Side-chain swaps in a minibinder against a phage ABA sandwich protein

The target was a phage ABA sandwich domain-containing protein from Pseudomonas.

Target sequence: MMTDRELLELAAKAIGGECLEIDDPADRLGASFYGPNDWSSGHYWNPLVDDGDALRLAAATGLIVSCDGRGIEAKTVYGAIPSACAAESEYGPHDHMARIRRAIVRAAAEIGKAME

Starting minibinder: PSEEEYRRRVEELIREMRAMLEDDEVSERNKATVRTALMFVKMWLMDGVPYEDIVRDLRGFLDFIRS

The two are predicted to dock like this:
């Protein structure tokens, strides 16, 4: 299965960005990301842990997120980009936002993988 | 700015986003991501996330989709 870094690299590709690996002194192995838009200022980017990054990723890829009693799903609406769909179980009730972020990143990574 | 001022700013941003969902000039793609942002706000409010953090993230989001 893909690691978090592989997911982030593919998600970055989906939005035309590059993921540079830089150790984060806050004890998180994160990726620095330079994107085609205002993502490119050398800030740390990690939509798995940052809600703002996840929201911007969903916006850039055109993802719909739905959350109901059966699960969390992120999928494309329409368009010329490849369709993607990722789901997260609602098991693990302590961090709903992390699971929403992961569904977004997994769907974006499928888009990035289709661009290879 | 006070916590009450940030709360008012969150309410204004929510109203703006809800108005975008009814605006025929807003693309279906942008409406979909606005619905996602509204879901994040609901979760943030339920979890007691500070209003200042909510404003920061929503401003970043709206600036992004409008760029």
């Amino acid at each position: 299965m893909m690691t978090d870094r592989e997911l982030l690299e593919l998600a970055a590709k989906a939005i035309g960005g590059e993921c540079l690996e830089i150790d984060d002194p806050a004890d998180r192995l994160g990726a620095s990301f330079y994107g085609p838009n205002d993502w490119s200022s050398g800030h740390y980017w990690n939509p798995l842990v940052d809600d703002g990054d996840a929201l911007r990723l969903a916006a850039a890829t055109g993802l719909i997120v739905s959350c109901d009693g059966r699960g969390i799903e992120a999928k494309t609406v329409y368009g010329a980009i490849p369709s993607a769909c990722a789901a997260e179980s609602e098991y693990g009730p302590h961090d709903h936002m992390a699971r929403i972020r992961r569904a977004i990143v997994r769907a974006a990574a499928e888009i990035g993988k289709a661009m290879e | 700015p006070s916590e009450e001022e940030y709360r008012r700013r969150v309410e204004e941003l929510i109203r703006e986003m809800r108005a975008m969902l009814e605006d025929d000039e807003v693309s279906e793609r942008n409406k979909a991501t606005v619905r996602t942002a509204l879901m994040f706000v609901k979760m943030w409010l339920m979890d007691g996330v500070p209003y200042e953090d909510i404003v920061r993230d929503l401003r970043g989001f709206l600036d992004f989709i409008r760029s």

All structures and effects on binding described here were computed rather than measured.

The first variant carried T36V in the binder's second helix and ranked lower than the starting design, which served as the reference. Threonine had touched the target's V65, while valine, similar in shape but with a methyl in place of the hydroxyl, also reached L55 and I64. These wider nonpolar contacts did not explain the drop, and the reference stayed as it was.

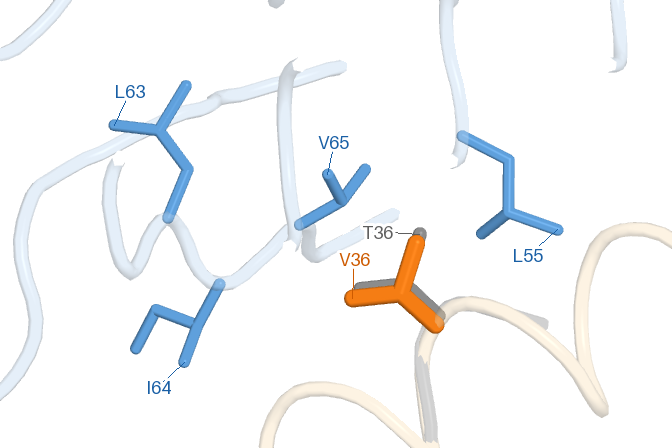
T36V beside target residues L55, L63, I64 and V65, with the old side chain in gray, the new one in orange and the target's residues in blue. These views use one predicted model apiece and draw its polar contacts as dashes; the text follows the consensus of the predictions, so the two can differ.

F61M, in the binder's third helix, scored about level with the reference. Phenylalanine had rested against L55 and A59 on a target helix, and methionine kept only L55. A flexible hydrophobic chain could apparently stand in for the ring, but it offered no advantage and was not adopted.

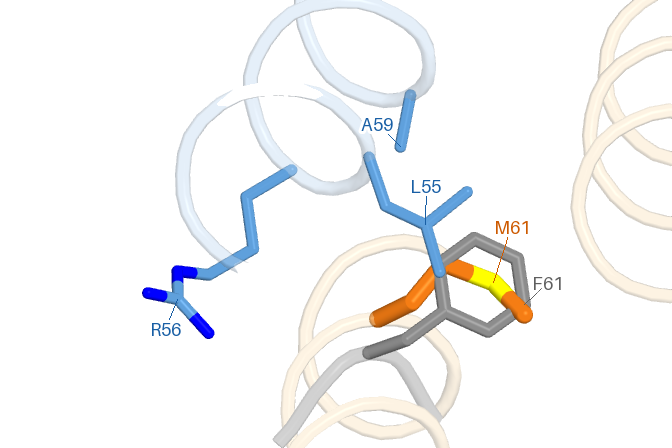
F61M with target residues L55, R56 and A59.

Combining R29Q+F40W+F61V was predicted to weaken binding greatly. In the reference, the binder's R29 donated hydrogen bonds to the target backbone at A59 and A60, F40 sat among the target's D51, L55, M97, I100 and I104, and F61 covered L55 and A59. The variant could not be placed reliably on the target, so its contacts were unknown and no single swap could be blamed. All three were discarded.

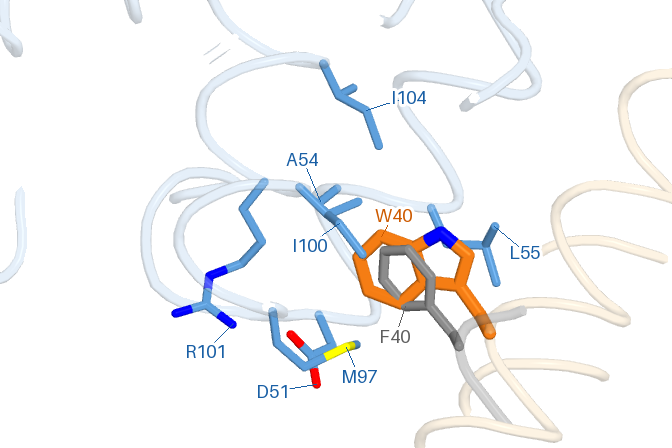
F40W amid target residues including D51, L55, M97, I100 and I104.

F40Y, in the binder's second helix, scored below the reference and was set aside. Tyrosine kept the same target neighbors as phenylalanine, although the binder's R29 lost its hydrogen bond to the backbone of target A59. Burying a hydroxyl without a good partner is costly, which may have made tyrosine a poorer match for this largely hydrophobic pocket.

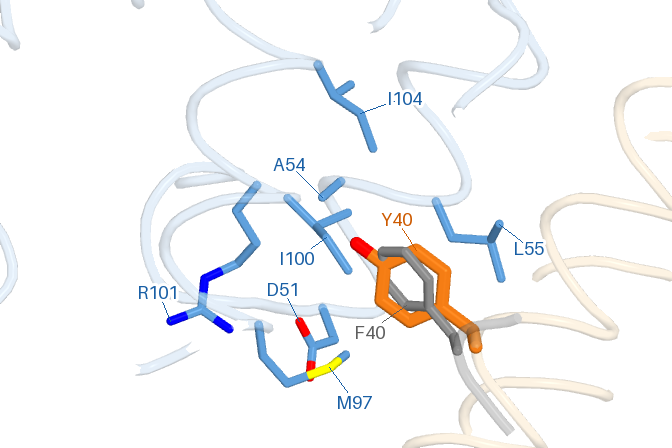
F40Y amid target residues including D51, L55, M97, I100 and I104.

A32I+T36V+M43H, all on the binder's second helix, was expected to enhance affinity. Alanine at position 32 had only grazed the target's I64 and V77, whereas the larger isoleucine settled against I64. Valine at 36 added target L55 to its V65 contact. At 43, methionine had lain against target M97 and I100, and histidine met H96 and M97 instead. Elsewhere, the binder's F40 gained target A54, while R29 lost touch with G62.

Fuller hydrophobic coverage of the target strand bearing I64 and V65 may have helped, as may the new contact with H96. Since T36V alone had ranked lower, the gain presumably came from the other swaps or from the combination. This variant became the reference.

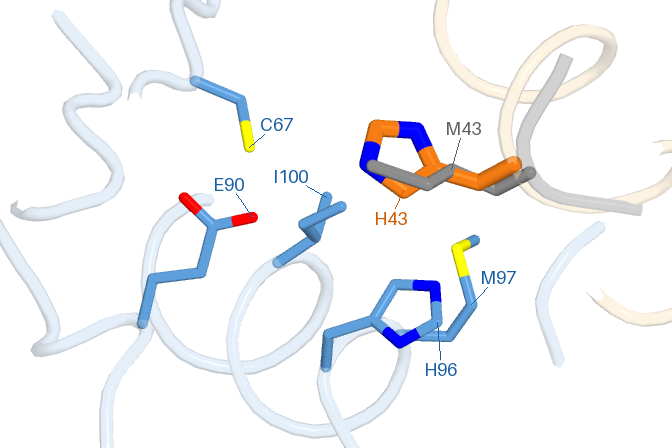
M43H with target residues C67, E90, H96, M97 and I100.

On that background, F61Y ranked far lower. Phenylalanine had leaned on the target's L55 and A59, but with tyrosine no dependable model of the complex emerged. Given that methionine had been tolerated here, the likely difficulty was the added hydroxyl, which made the rigid ring both longer and more polar. The binder kept F61.

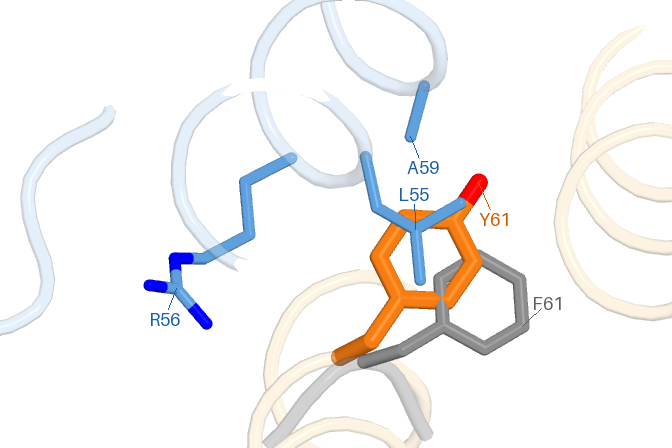
F61Y with target residues L55, R56 and A59.

The swap F40D was predicted to destabilize the complex severely and was rejected. The binder's phenylalanine had bridged two target helices, touching D51, A54 and L55 on one and M97, I100 and I104 on the other. Aspartate gave no trustworthy binding arrangement. It would probably leave much of the pocket empty while putting a negative charge among hydrophobic groups and near the target's own acidic D51.

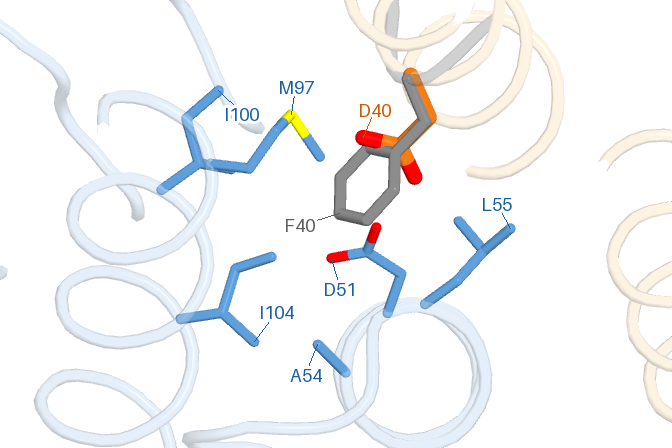
F40D laid onto the reference's pose, with target residues D51, A54, L55, M97, I100 and I104.

With F40V, the design scored far below the reference, and its position on the target was again uncertain. Valine is nonpolar, so the result suggested that hydrophobicity alone was insufficient. Its short side chain probably could not span the space between target L55 and M97 as the ring had. F40 stayed.

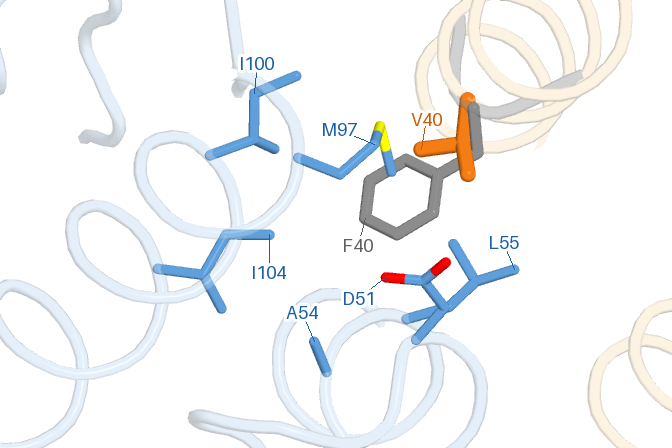
F40V overlaid on the reference's pose, with target residues D51, A54, L55, M97, I100 and I104.

I32L+M39F+D57S was expected to reduce affinity sharply. Leucine at binder position 32 touched the target's loop residue V77 instead of I64. Phenylalanine at 39 kept methionine's contacts with target V65 and I100 and added S66 and C67. In the third helix, D57 had only brushed target D51 and G52, and serine made no lasting contact. The binder's V36 and W44 also gained target I64 and M97, respectively. Added contacts thus did not guarantee a better fit, though the responsible swap could not be singled out. None was retained.

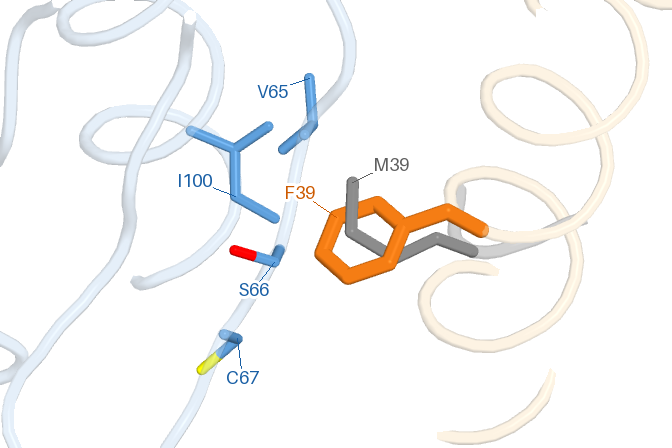
M39F with target residues V65, S66, C67 and I100.

F61N ranked far lower than the reference and was dropped. Asparagine still reached target L55 but lost A59, and the binder's F64, one helical turn away, lost its contacts with target R56, A59 and A60. A small polar amide is a poor partner for a leucine, and the accompanying loss suggested that a hydrophobic residue at 61 helped hold this end of the third helix against the target.

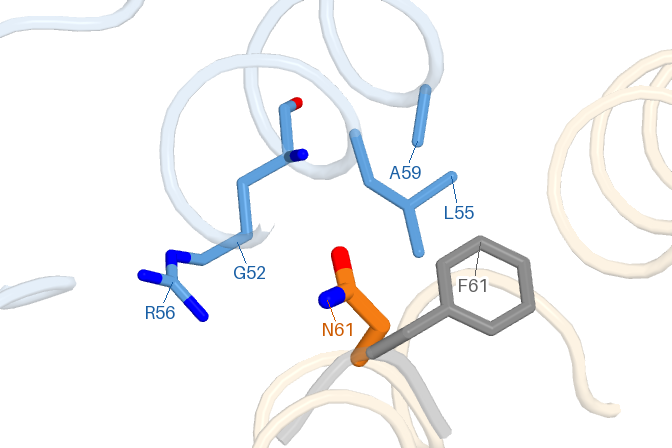
F61N with target residues G52, L55, R56 and A59.

For R29Y+I32A+H43M, the prediction was much weaker binding. The binder's R29 had hydrogen bonded to the backbone of target A60, while tyrosine bonded to the backbone of A59, A60 and G62. The other two swaps restored starting residues: alanine at 32 traded target I64 for V77, and methionine at 43 touched I100 as well as H96 and M97. The binder's V36 picked up I64. Undoing part of the earlier gain may have been costly, but tyrosine could also have been responsible despite its extra hydrogen bonds. The reference was unchanged.

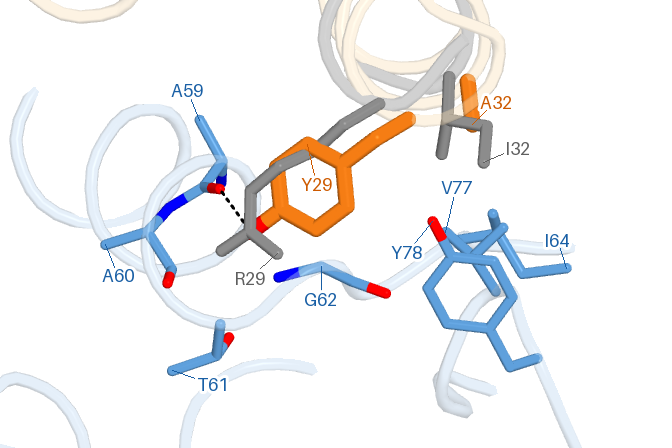
R29Y+I32A with target residues including A59, A60, G62, I64 and V77.

F40I scored far below the reference, with no reliable placement on the target. Isoleucine is larger than valine but likewise branches next to the backbone, and it probably could not reproduce the reach of the flat ring across the pocket lined by target L55, M97, I100 and I104. Phenylalanine was retained.

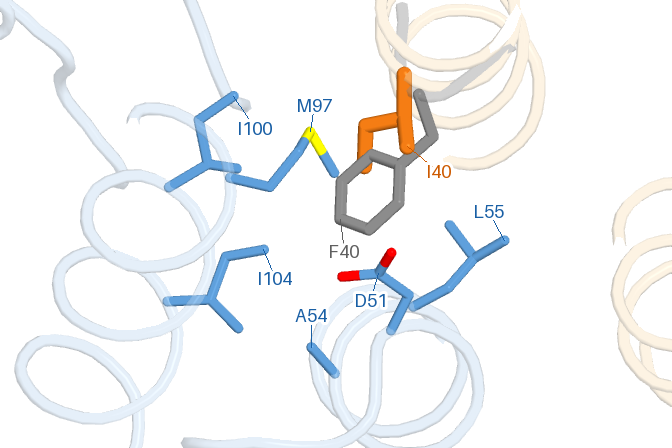
F40I superimposed on the reference's pose, with target residues D51, A54, L55, M97, I100 and I104.

V36I was predicted to destabilize the complex markedly. Both side chains touched target L55 and V65, but with isoleucine the binder's M39 lost its contact with target I100. One plausible reading was that the site had little spare room, so that even one more carbon disturbed the neighboring packing. The binder kept V36.

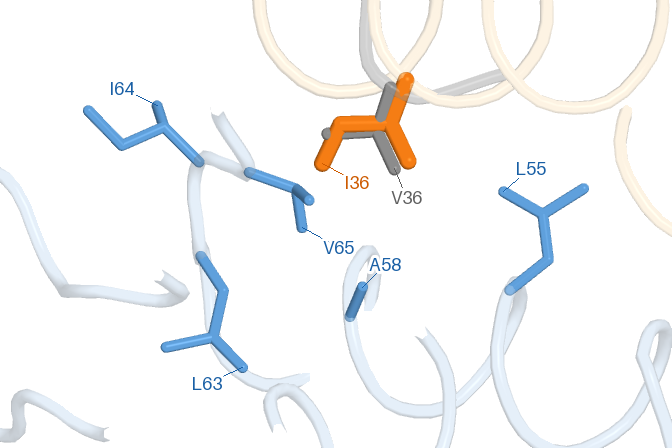
V36I with target residues L55, A58, L63, I64 and V65.

F40M ranked lower and was not carried forward. Methionine preserved the contacts with target D51, L55 and M97 but gave up A54, I100 and I104, while the binder's W44 gained M97. The penalty was milder than for valine or isoleucine, consistent with a long, unbranched chain filling part of the space the ring had occupied.

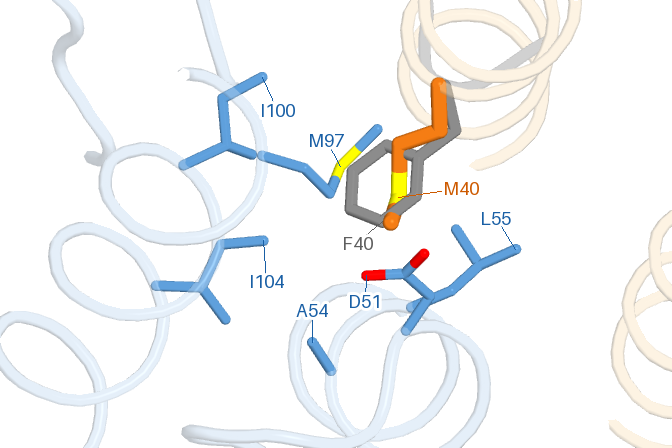
F40M with target residues D51, A54, L55, M97, I100 and I104.

Near the end of the binder's third helix, F64N was expected to reduce affinity substantially. Phenylalanine had lain across target R56, A59 and A60, whereas the asparagine variant yielded no convincing complex. The small alanines probably offered a shallow nonpolar surface that a broad ring could cover and a short amide could not. F64 remained.

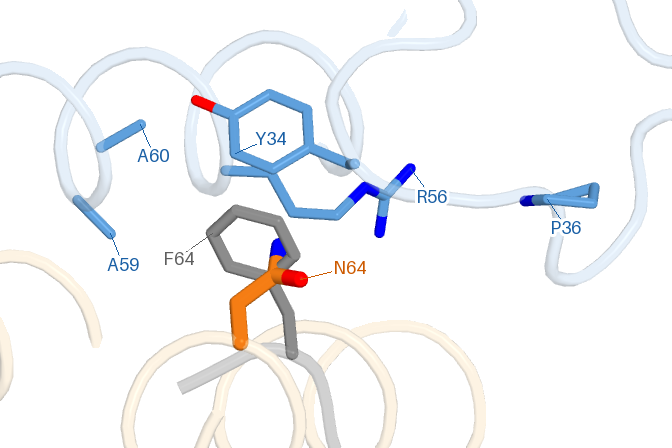
F64N with target residues Y34, P36, R56, A59 and A60.

In the binder's second helix, T33S was predicted to strengthen binding. Threonine and serine both touched target A59, so the contacts did not account for the gain. Removing threonine's methyl group may have eased a close approach, and serine also lacks the branching that helices tend to disfavor. The swap was kept, making this variant the reference.

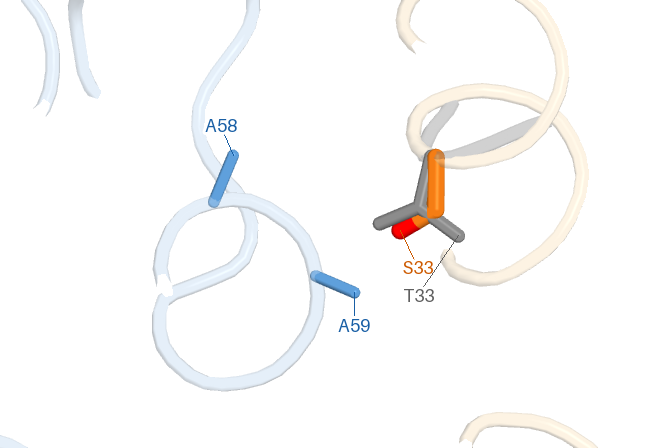
T33S with target residues A58 and A59.

D47L+D57K+F61L scored far below that reference. Leucine at binder position 47 gave up aspartate's hydrogen bond to target H96 and only skimmed M97. Lysine at 57 formed a salt bridge with target D51 and a backbone hydrogen bond with R56. Leucine at 61 touched target L55, as phenylalanine had, while the binder's F40 lost A54. The lost hydrogen bond or the smaller residue at 61 may have mattered, but lysine's own effect, good or bad, was not isolated. The set was discarded.

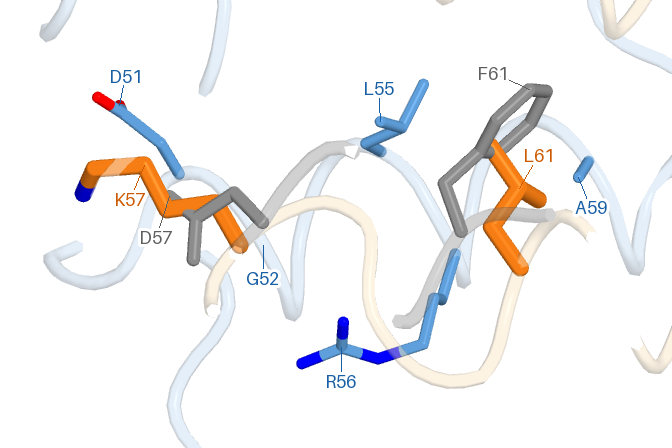
D57K+F61L with target residues D51, G52, L55, R56 and A59.

The best design overall carried A32I+T33S+T36V+M43H. It ranked far higher than the starting minibinder, and its interface was modelled with confidence.

Final sequence: PSEEEYRRRVEELIREMRAMLEDDEVSERNKISVRVALMFVKHWLMDGVPYEDIVRDLRGFLDFIRS

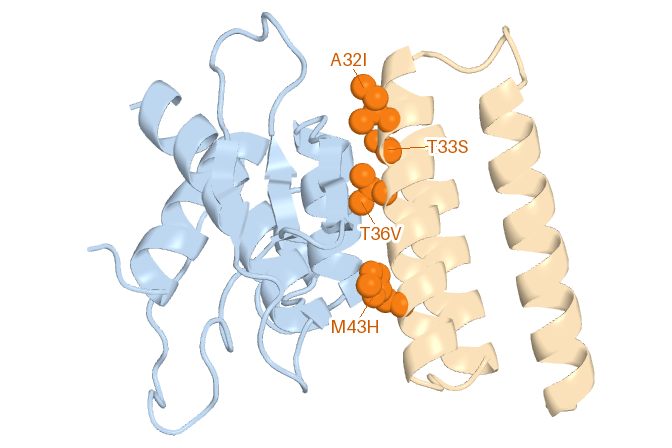
The whole final complex, with the target in pale blue, the binder in pale orange and the side chains that differ from the start as orange spheres.

Taken together, the predictions favored a binder anchored by phenylalanine at position 40, in the pocket lined by the target's A54, L55, M97, I100 and I104. On the third helix they favored a sizable nonpolar residue at 61, phenylalanine or methionine, against target L55, and phenylalanine at 64 over R56, A59 and A60. Along the second helix, the preferred combination put I32 against target I64, a compact V36 against L55 and V65, and H43 beside H96 and M97, with a small serine at 33 facing A59. The binder's A37 and M39 added nonpolar contact, and its R29, W44 and D47 hydrogen bonded to the target's A60 backbone, D51 and H96, respectively, though none of these five was varied alone.

The predictions argued against charged, short or beta-branched residues at binder position 40, where even methionine fell short, and against an added hydroxyl on the rings at 40 or 61, asparagine at 61 or 64, and the extra bulk of isoleucine at 36. They favored preserving the fit of the hydrophobic anchors, and variants that gained hydrogen bonds or a salt bridge alongside other changes could still rank far lower.